# A nanobody against an Mrr-domain protein from Nostocales, swap by swap

The target is a restriction endonuclease type IV Mrr domain-containing protein from Nostocales, possibly shown here as a single domain. Type IV restriction enzymes typically cut DNA that carries modified bases.

Target sequence: MMLVGQLRQYGFQAKTEVKFNGGYADIYTNWQGNTIIEIKKYLTRKTIYEAFGQLNLYSRGGDYKLVIAGFNPSDPNEQESSLRIASIVEQDGRVQVLFIDANSSY

The site combines three surfaces. Helical residues Leu3, Gln6, Leu7 and Tyr10, with loop residues Phe12 and Trp31, form a largely greasy patch. Strand residues Val95 to Ile100 run through the middle. Beyond them lie the helical residues Gln79 and Leu83 and the loop residues Asn72 to Ser74. Acidic residues, among them Glu90 and Asp101, add negative charge.

The binder is a nanobody of 116 residues, numbered sequentially along its chain rather than by an antibody scheme.

Starting design: EVQLVESGGGLVQAGGSLRLSCAASGSTVSDNRVGWYRQAPGKQRVVVASIYSIGLIFYSNSVKGRFTISRDNAKNTVYLQMNSLKPEDTAVYYCWLKDPSGRQYWGQGTQVTVSS

Computed backbone of the complex, before any changes:
């Protein structure tokens, strides 16, 4: 299910490809406040680092929640690595990592 | 003060089923990321399943297809339906809540033991 559709189903506004510092954020939404979302196809160690850097650039000068979203890797070792890195970046209280699963409901 | 109280753990034979419950107070399950972690003896606590506040669900690959997480917003409760249990599922299972500011809360844990 497309993340924009899920946000709207829960009553939130969502805009796509919104310009911020240093580029275009994939989604801007009022979920949990002013929130910027960067989407990667799969959440790996490298794609999480990349998204974290992008979101930090986009959010400079503002007060935003930051979401890194992408598909859950199918390889157990890759999932373990991505979960470990996700927990590290989430130590930044603005940051949430959202693993999207093929069997997701709603 | 956020409190999480687990129940439903126990001893079960391999292939069996258990349903864990987590009653939350002091915060609402629908506004937060909620879920389950487990800790096997001698290992680190790891995520099993979670529900984001917008209803999206995550499963670790080790339980996908066998476990089902759900929430009942009216009862402020999170569930974990555990089917096709294996001995490697033996662990203490913890209910977990993370608020939008990143603060985490944990339950006391409930033991699940799967015998062969």
């Amino acid at each position: 299910m497309m993340l924009v559709g899920q946000l709207r189903q829960y009553g939130f506004q969502a805009k796509t490809e919104v310009k911020f510092n240093g580029g275009y954020a994939d989604i801007y939404t009022n979920w949990q406040g002013n929130t910027i979302i960067e989407i990667k196809k799969y959440l790996t160690r490298k794609t999480i680092y990349e998204a974290f850097g992008q979101l930090n650039l986009y959010s400079r000068g503002g007060d935003y929640k930051l979401v890194i979203a992408g598909f859950n890797p199918s390889d157990p070792n890759e999932q373990e690595s991505s979960l470990r890195i996700a927990s590290i970046v989430e130590q930044d209280g603005r940051v949430q990592v959202l693993f999207i699963d093929a069997n997701s409901s709603y | 003060e956020v409190q999480l109280v687990e129940s439903g753990g126990g001893l079960v034979q391999a292939g069996g089923s258990l349903r864990l419950s987590c009653a939350a107070s002091g915060s609402t399950v629908s506004d937060n990321r909620v879920g389950w972690y487990r800790q096997a003896p001698g290992k680190q606590r790891v995520v099993v399943a979670s529900i984001y506040s917008i209803g999206l669900i995550f499963y670790s690959n080790s339980v996908k297809g066998r476990f089902t997480i759900s929430r009942d917003n009216a009862k402020n409760t999170v569930y974990l339906q555990m089917n096709s249990l294996k001995p490697e599922d033996t662990a203490v299972y913890y209910c977990w809540l993370k608020d939008p500011s990143g603060r985490q809360y944990w339950g006391q844990g409930t033991q699940v033991t799967v015998s062969s």

In the starting model, CDR2 did most of the work. Its Ile54 sat in the greasy patch, Tyr52 lay on the strands, and Phe58 packed near Leu83. Arg33 in CDR1 and Lys98 in CDR3 both formed salt bridges with the target's Glu90.

Structures and outcomes alike were computed, not measured: a model's view of the interface, rather than a binding experiment, decided how each candidate ranked. Each was compared with the running best, which at first was the starting design.

## 1. p.Ser53Asp

Ser53, in CDR2, made a hydrogen bond to the target's Trp31. The swap put a larger, negatively charged side chain there.

The candidate ranked far worse, and the running best stayed as it was. The model did not settle on a trustworthy placement, so no new contacts can be read. Asp53 may simply have been too large for a spot that held a small serine.

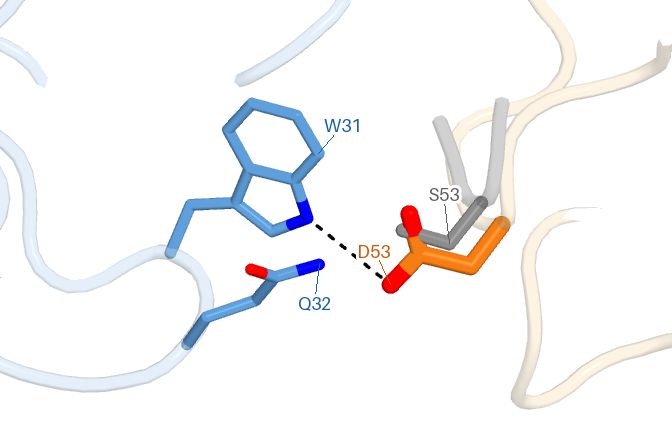
Close-up of p.Ser53Asp near the target's Trp31 and Gln32, with the old side chain in gray, the new one in orange and target residues in blue. Here and below, any dashes link polar atoms that lie close in one sampled model; the text counts only contacts that most of the models share.

## 2. p.Ile54Thr with p.Phe58Leu

Both swaps fell in CDR2. Ile54 packed on Gln6, Leu7, Tyr10, Phe12 and Trp31 of the target, and its backbone hydrogen-bonded to Gln6. Phe58 packed on Asn72, Gln79, Leu83 and Phe99.

Together they are expected to reduce affinity sharply, and the pair was dropped. The predicted interface was too uncertain to yield contacts. A loss of greasy surface at position 54 and of an aromatic ring at 58 could each have contributed, but the pair cannot say which mattered.

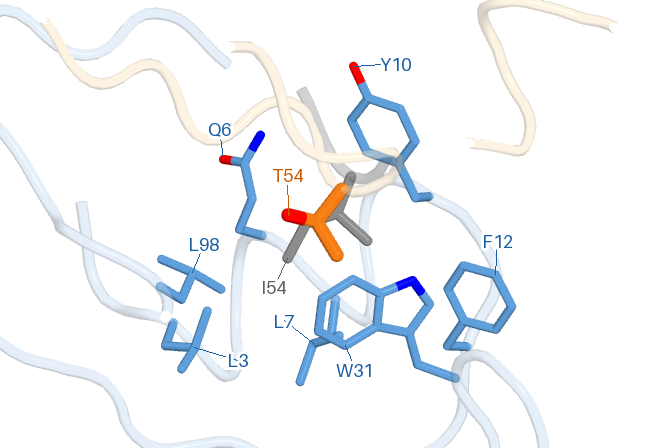
Close-up of p.Ile54Thr, laid onto the earlier design's pose, with target residues including Gln6, Leu7, Tyr10, Phe12 and Trp31.

## 3. p.Arg33Tyr with p.Gly55Trp

Arg33, in CDR1, held its salt bridge with Glu90 of the target. Gly55, in CDR2, made only marginal contact with Gln6, Tyr10 and Tyr106.

This candidate also ranked far worse and was not carried forward. It gave no reliable pose. Tyrosine lacks arginine's positive charge, and tryptophan is far bulkier than glycine; either change may have done the damage.

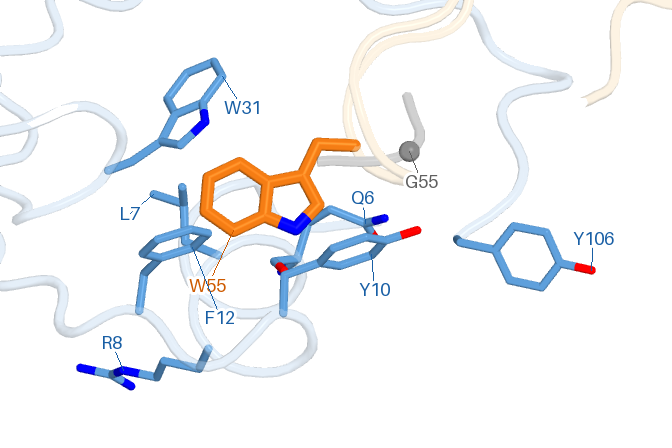
Close-up of p.Gly55Trp, laid onto the earlier design's pose, with target residues including Gln6, Tyr10, Trp31 and Tyr106.

## 4. p.Ser101Asn

Ser101, in CDR3, lay at the edge of the interface, with slight contact to Lys65 and Gly93 of the target. Asparagine is larger but still polar and uncharged.

The swap ranked better and became part of the running best. Yet Asn101 made the same slight contacts as the serine, and Tyr52 no longer packed on Val97. The listed contacts do not explain the gain.

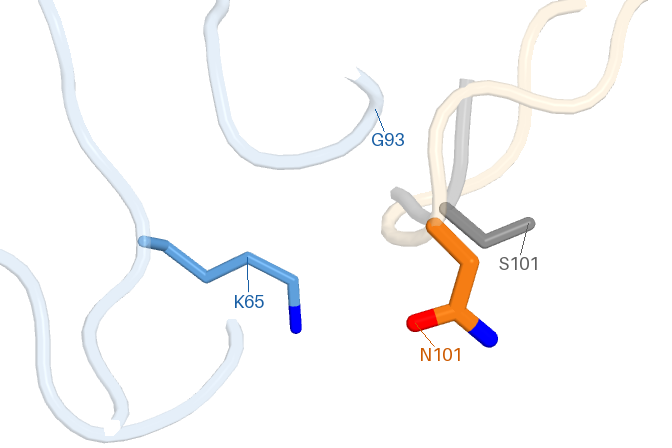
Close-up of p.Ser101Asn beside the target's Lys65 and Gly93.

## 5. p.Ile57Trp

In the running best, Ile57 of CDR2 only grazed the target's Phe99. Tryptophan offered a much larger aromatic surface.

The outcome was worse, though not drastically so, and Ile57 was kept. Trp57 packed on Ser104, a small polar residue that probably offered little to a large greasy ring.

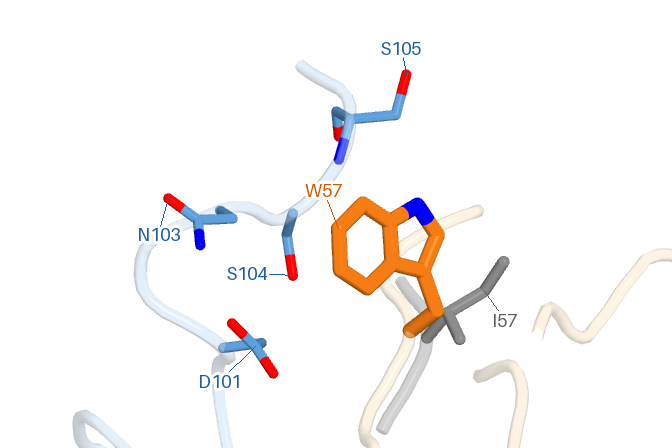
Close-up of p.Ile57Trp with the target's Asp101, Asn103, Ser104 and Ser105.

## 6. p.Ile54Ala

Here Ile54 was changed alone. It still packed on Gln6, Leu7, Tyr10, Phe12 and Trp31, with its backbone bonded to Gln6. Alanine is also nonpolar, but much smaller.

Affinity is expected to fall steeply, so the isoleucine stayed. No dependable pose emerged. The likeliest reason is lost bulk: alanine cannot cover as much of the greasy patch.

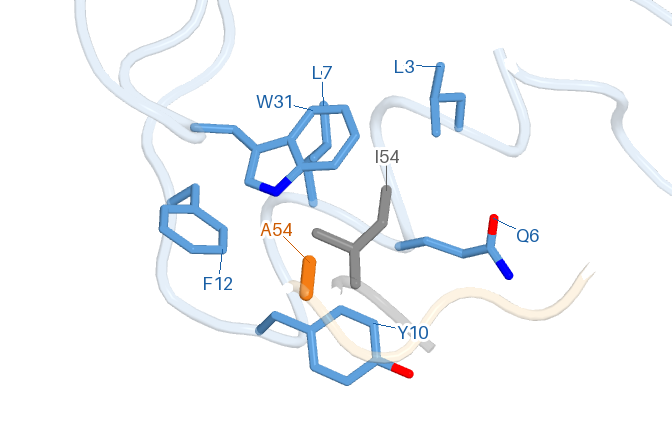
Close-up of p.Ile54Ala with the target's Leu3, Gln6, Leu7, Tyr10, Phe12 and Trp31.

## 7. p.Ser53Asn

By this stage Ser53 hydrogen-bonded to both Trp31 and Gln32 of the target. Asparagine can also hydrogen-bond, and carries no charge.

Even so, the candidate ranked far worse, leaving the running best unchanged. Its placement was too unsure to show contacts. Since charged Asp53 and neutral Asn53 both fared badly, size is a plausible shared fault.

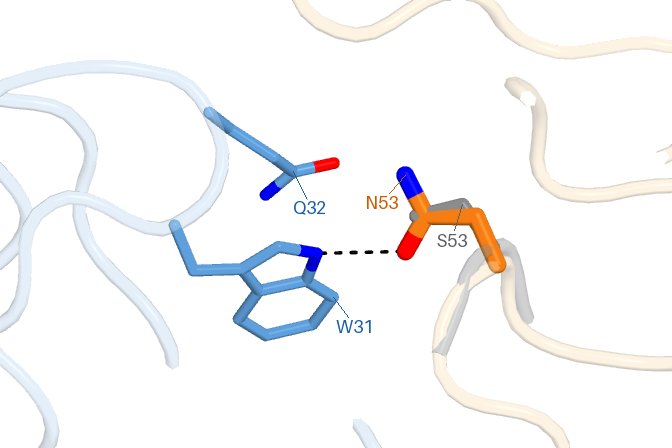
Close-up of p.Ser53Asn with the target's Trp31 and Gln32.

## 8. p.Arg33Leu

Arg33 again contributed its salt bridge with the target's Glu90. Leucine is greasy and uncharged.

The swap is expected to reduce affinity by a wide margin, and it was set aside. No new contacts could be trusted. Leucine cannot form a salt bridge, which probably left Glu90 less well answered.

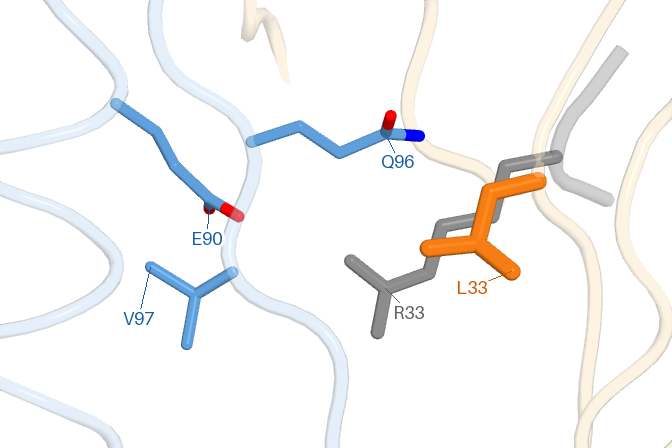
Close-up of p.Arg33Leu with the target's Glu90, Gln96 and Val97.

## 9. p.Phe58Val

Phe58 packed on Asn72, Leu83 and Phe99 of the target. Valine kept the greasy character but was smaller and had no ring.

The result was far worse, and Phe58 remained. The model reached no firm interface. Valine probably filled too little of the space that the phenylalanine had occupied.

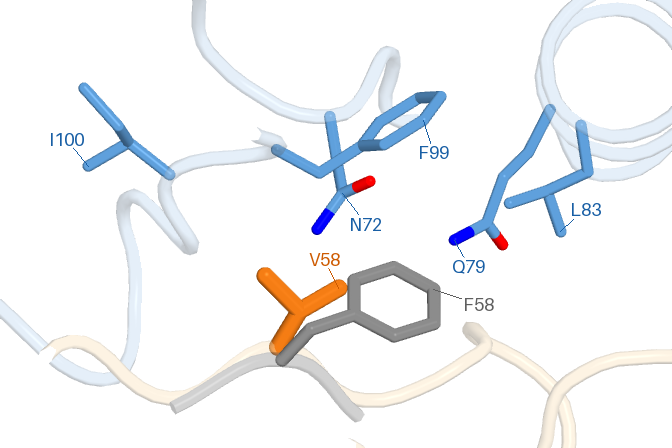
Close-up of p.Phe58Val with the target's Asn72, Gln79, Leu83, Phe99 and Ile100.

## 10. p.Tyr52Arg with p.Ile57Val

Tyr52, in CDR2, packed on Gln96 and Leu98, and its side chain hydrogen-bonded to the backbone of Val97 and Phe99. Ile57 made only marginal contact with Phe99.

The pair ranked far worse and went no further. With no confident placement, the two effects cannot be separated. Replacing an aromatic ring with a charged chain is a plausible cause, but an unproven one.

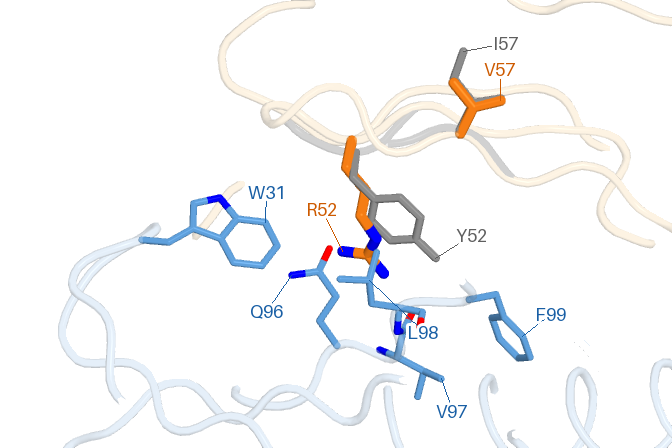
Close-up of p.Tyr52Arg and p.Ile57Val, laid onto the earlier design's pose, with the target's Trp31, Gln96, Val97, Leu98 and Phe99.

## 11. p.Tyr52Phe

This swap kept the ring at position 52 and removed only its hydroxyl. Tyr52 still had the packing and backbone hydrogen bonds just described.

The candidate nevertheless ranked far worse, and Tyr52 was retained. No pose was firm enough to interpret. Phenylalanine's side chain cannot make those hydrogen bonds, so the hydroxyl appears to matter as well as the ring.

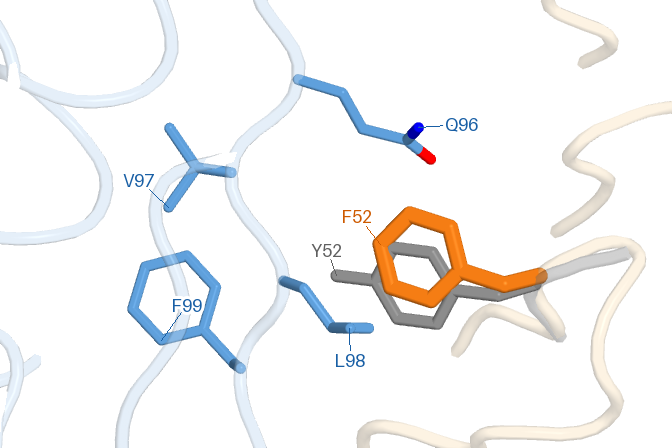
Close-up of p.Tyr52Phe, laid onto the earlier design's pose, with the target's Gln96, Val97, Leu98 and Phe99.

## 12. p.Asn101Thr

Asn101, the residue brought in earlier, had only slight contact with Lys65 and Gly93 of the target. Threonine is smaller, though still polar.

A large loss in affinity is expected, and Asn101 stayed. The interface was not confidently placed, and such slight contacts do not explain so large a drop.

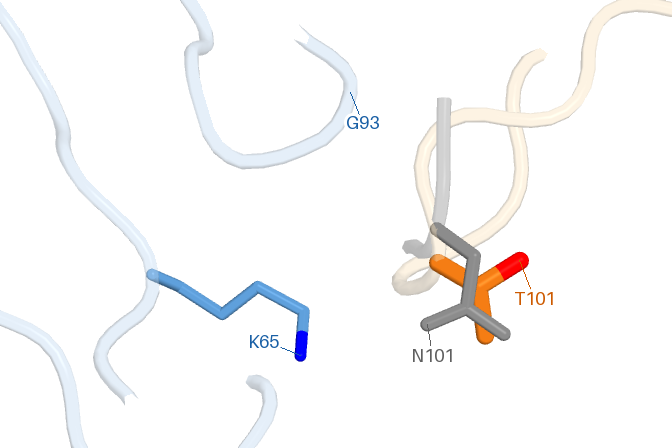
Close-up of p.Asn101Thr beside the target's Lys65 and Gly93.

## 13. p.Leu56Tyr

Leu56, in CDR2, packed on Gln6 and Leu98 of the target. Tyrosine is larger, aromatic and able to hydrogen-bond.

The swap is expected to enhance affinity strongly, and it joined the running best. Tyr56 kept both contacts and also packed on Leu3 and Ile100, while Tyr52 regained its packing on Val97. The wider greasy contact of the ring is the likely reason.

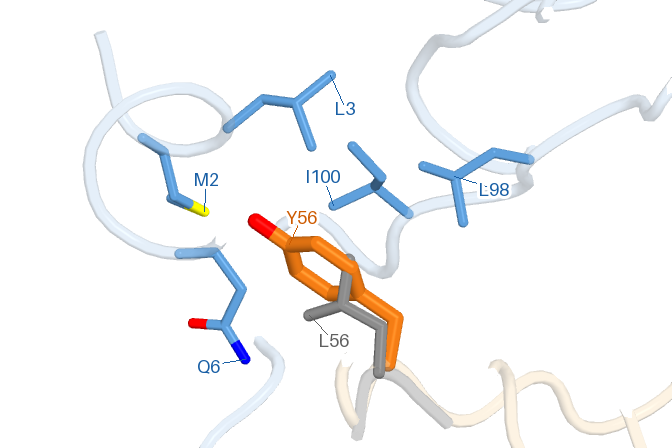
Close-up of p.Leu56Tyr with the target's Met2, Leu3, Gln6, Leu98 and Ile100.

## 14. p.Ile54Pro with p.Phe58Met

Ile54 now packed on Leu7, Tyr10, Phe12 and Trp31, with its backbone still bonded to Gln6. Phe58 packed on Asn72, Gln79, Leu83 and Phe99.

Together these swaps ranked far worse and were discarded. No usable pose resulted. Proline is a rigid substitute for isoleucine, and methionine has no ring; the blame cannot be divided between them.

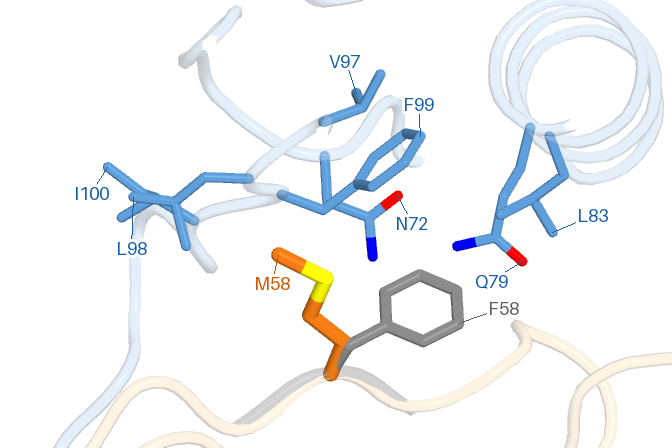
Close-up of p.Phe58Met, laid onto the earlier design's pose, with target residues including Asn72, Gln79, Leu83 and Phe99.

## 15. p.Ile54Thr

Threonine returned at position 54, this time alone, against the same greasy contacts and backbone hydrogen bond.

It ranked far worse, so isoleucine held its place. The predicted interface was again unreliable. Threonine is branched like isoleucine but smaller and more polar, which probably suits a greasy patch poorly. On this background, the swap was damaging without any change at Phe58.

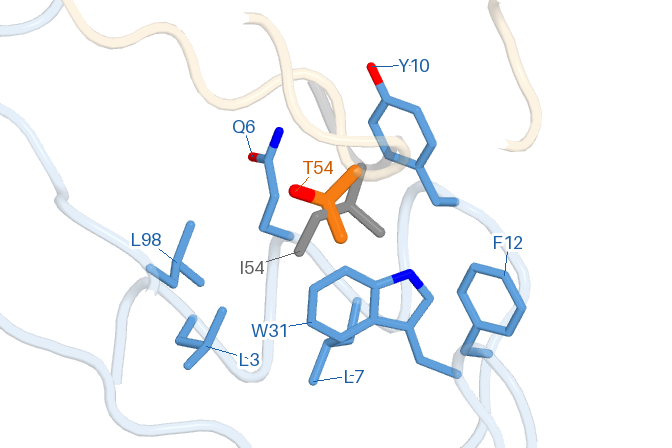
Close-up of p.Ile54Thr, laid onto the earlier design's pose, with target residues including Leu7, Tyr10, Phe12 and Trp31.

## 16. p.Asp31Thr with p.Lys98Arg

Asp31, in CDR1, had no steady contact with the target. Lys98, in CDR3, formed a salt bridge with Glu90.

The pair ranked better and was carried forward. Arg98 packed on Glu90, and its side chain hydrogen-bonded to the backbone of Glu90 and Val95; Asn61 lost its packing on Pro76. Arginine's capacity for several hydrogen bonds may have helped, but the share owed to Thr31 is unknown.

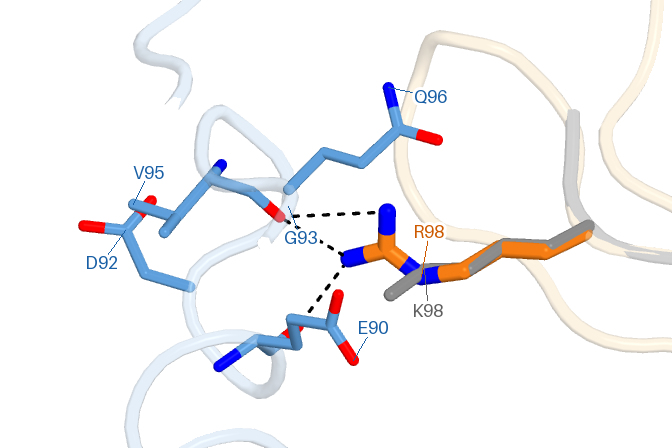
Close-up of p.Lys98Arg with the target's Glu90, Asp92, Gly93, Val95 and Gln96.

## 17. p.Phe58Ile

Phe58 still packed on Asn72, Gln79, Leu83 and Phe99. Isoleucine is greasy but has no ring.

The candidate ranked worse, and Phe58 was kept. Ile58 packed only on Phe99. Lys64 gained a hydrogen bond to Gln79, but Asn61 lost its hydrogen bonds to that residue and Val47 its packing on Leu83. The smaller side chain probably left this region less well filled.

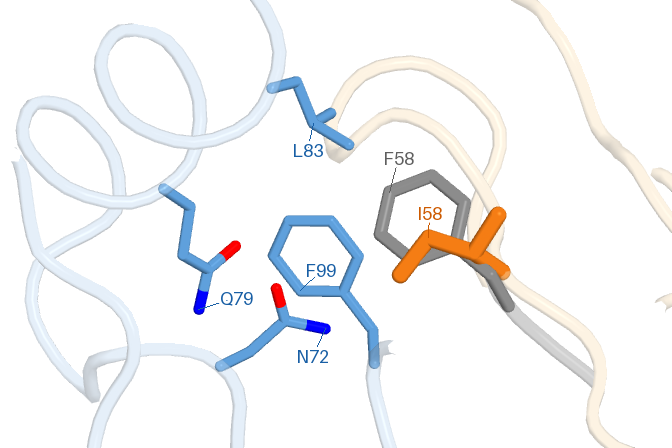
Close-up of p.Phe58Ile with the target's Asn72, Gln79, Leu83 and Phe99.

## The overall best

The overall best was the candidate carrying p.Ser101Asn, p.Leu56Tyr, p.Asp31Thr and p.Lys98Arg. It ranked far better than the starting design, with a confidently predicted interface.

Final design: EVQLVESGGGLVQAGGSLRLSCAASGSTVSTNRVGWYRQAPGKQRVVVASIYSIGYIFYSNSVKGRFTISRDNAKNTVYLQMNSLKPEDTAVYYCWLRDPNGRQYWGQGTQVTVSS

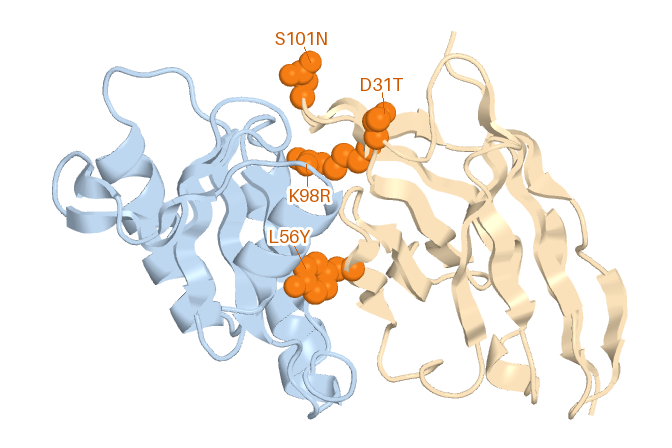
The whole final complex, with the target in pale blue, the binder in pale orange and the side chains that differ from the start as orange spheres.

## What this target wants from a binder

The predictions favor a CDR2 that fills the greasy surfaces closely. Position 54 favored isoleucine: alanine and threonine each failed alone, and proline failed alongside another swap. Position 58 favored phenylalanine, since valine and isoleucine were both worse alone; leucine and methionine were tried only in losing pairs. Position 56 rewarded a broad aromatic side chain, which reached Leu3 and Ile100.

Position 52 favored tyrosine, ring and hydroxyl together, over the strands. Position 53 favored a small serine near Trp31, and both larger polar replacements did badly. Tryptophan at position 57 was also unhelpful, while the bulk added at position 55 was never tested alone.

Near Glu90, the predictions favor positive charge. Arg33 was clearly preferred to leucine, and position 98 worked with lysine and, in a winning pair, with arginine. Asparagine was the best of three residues tried at position 101, for reasons the contacts do not reveal. What to avoid, then, is trimming the greasy side chains at 54 and 58, enlarging Ser53, or giving up the charge of Arg33 or the hydroxyl of Tyr52.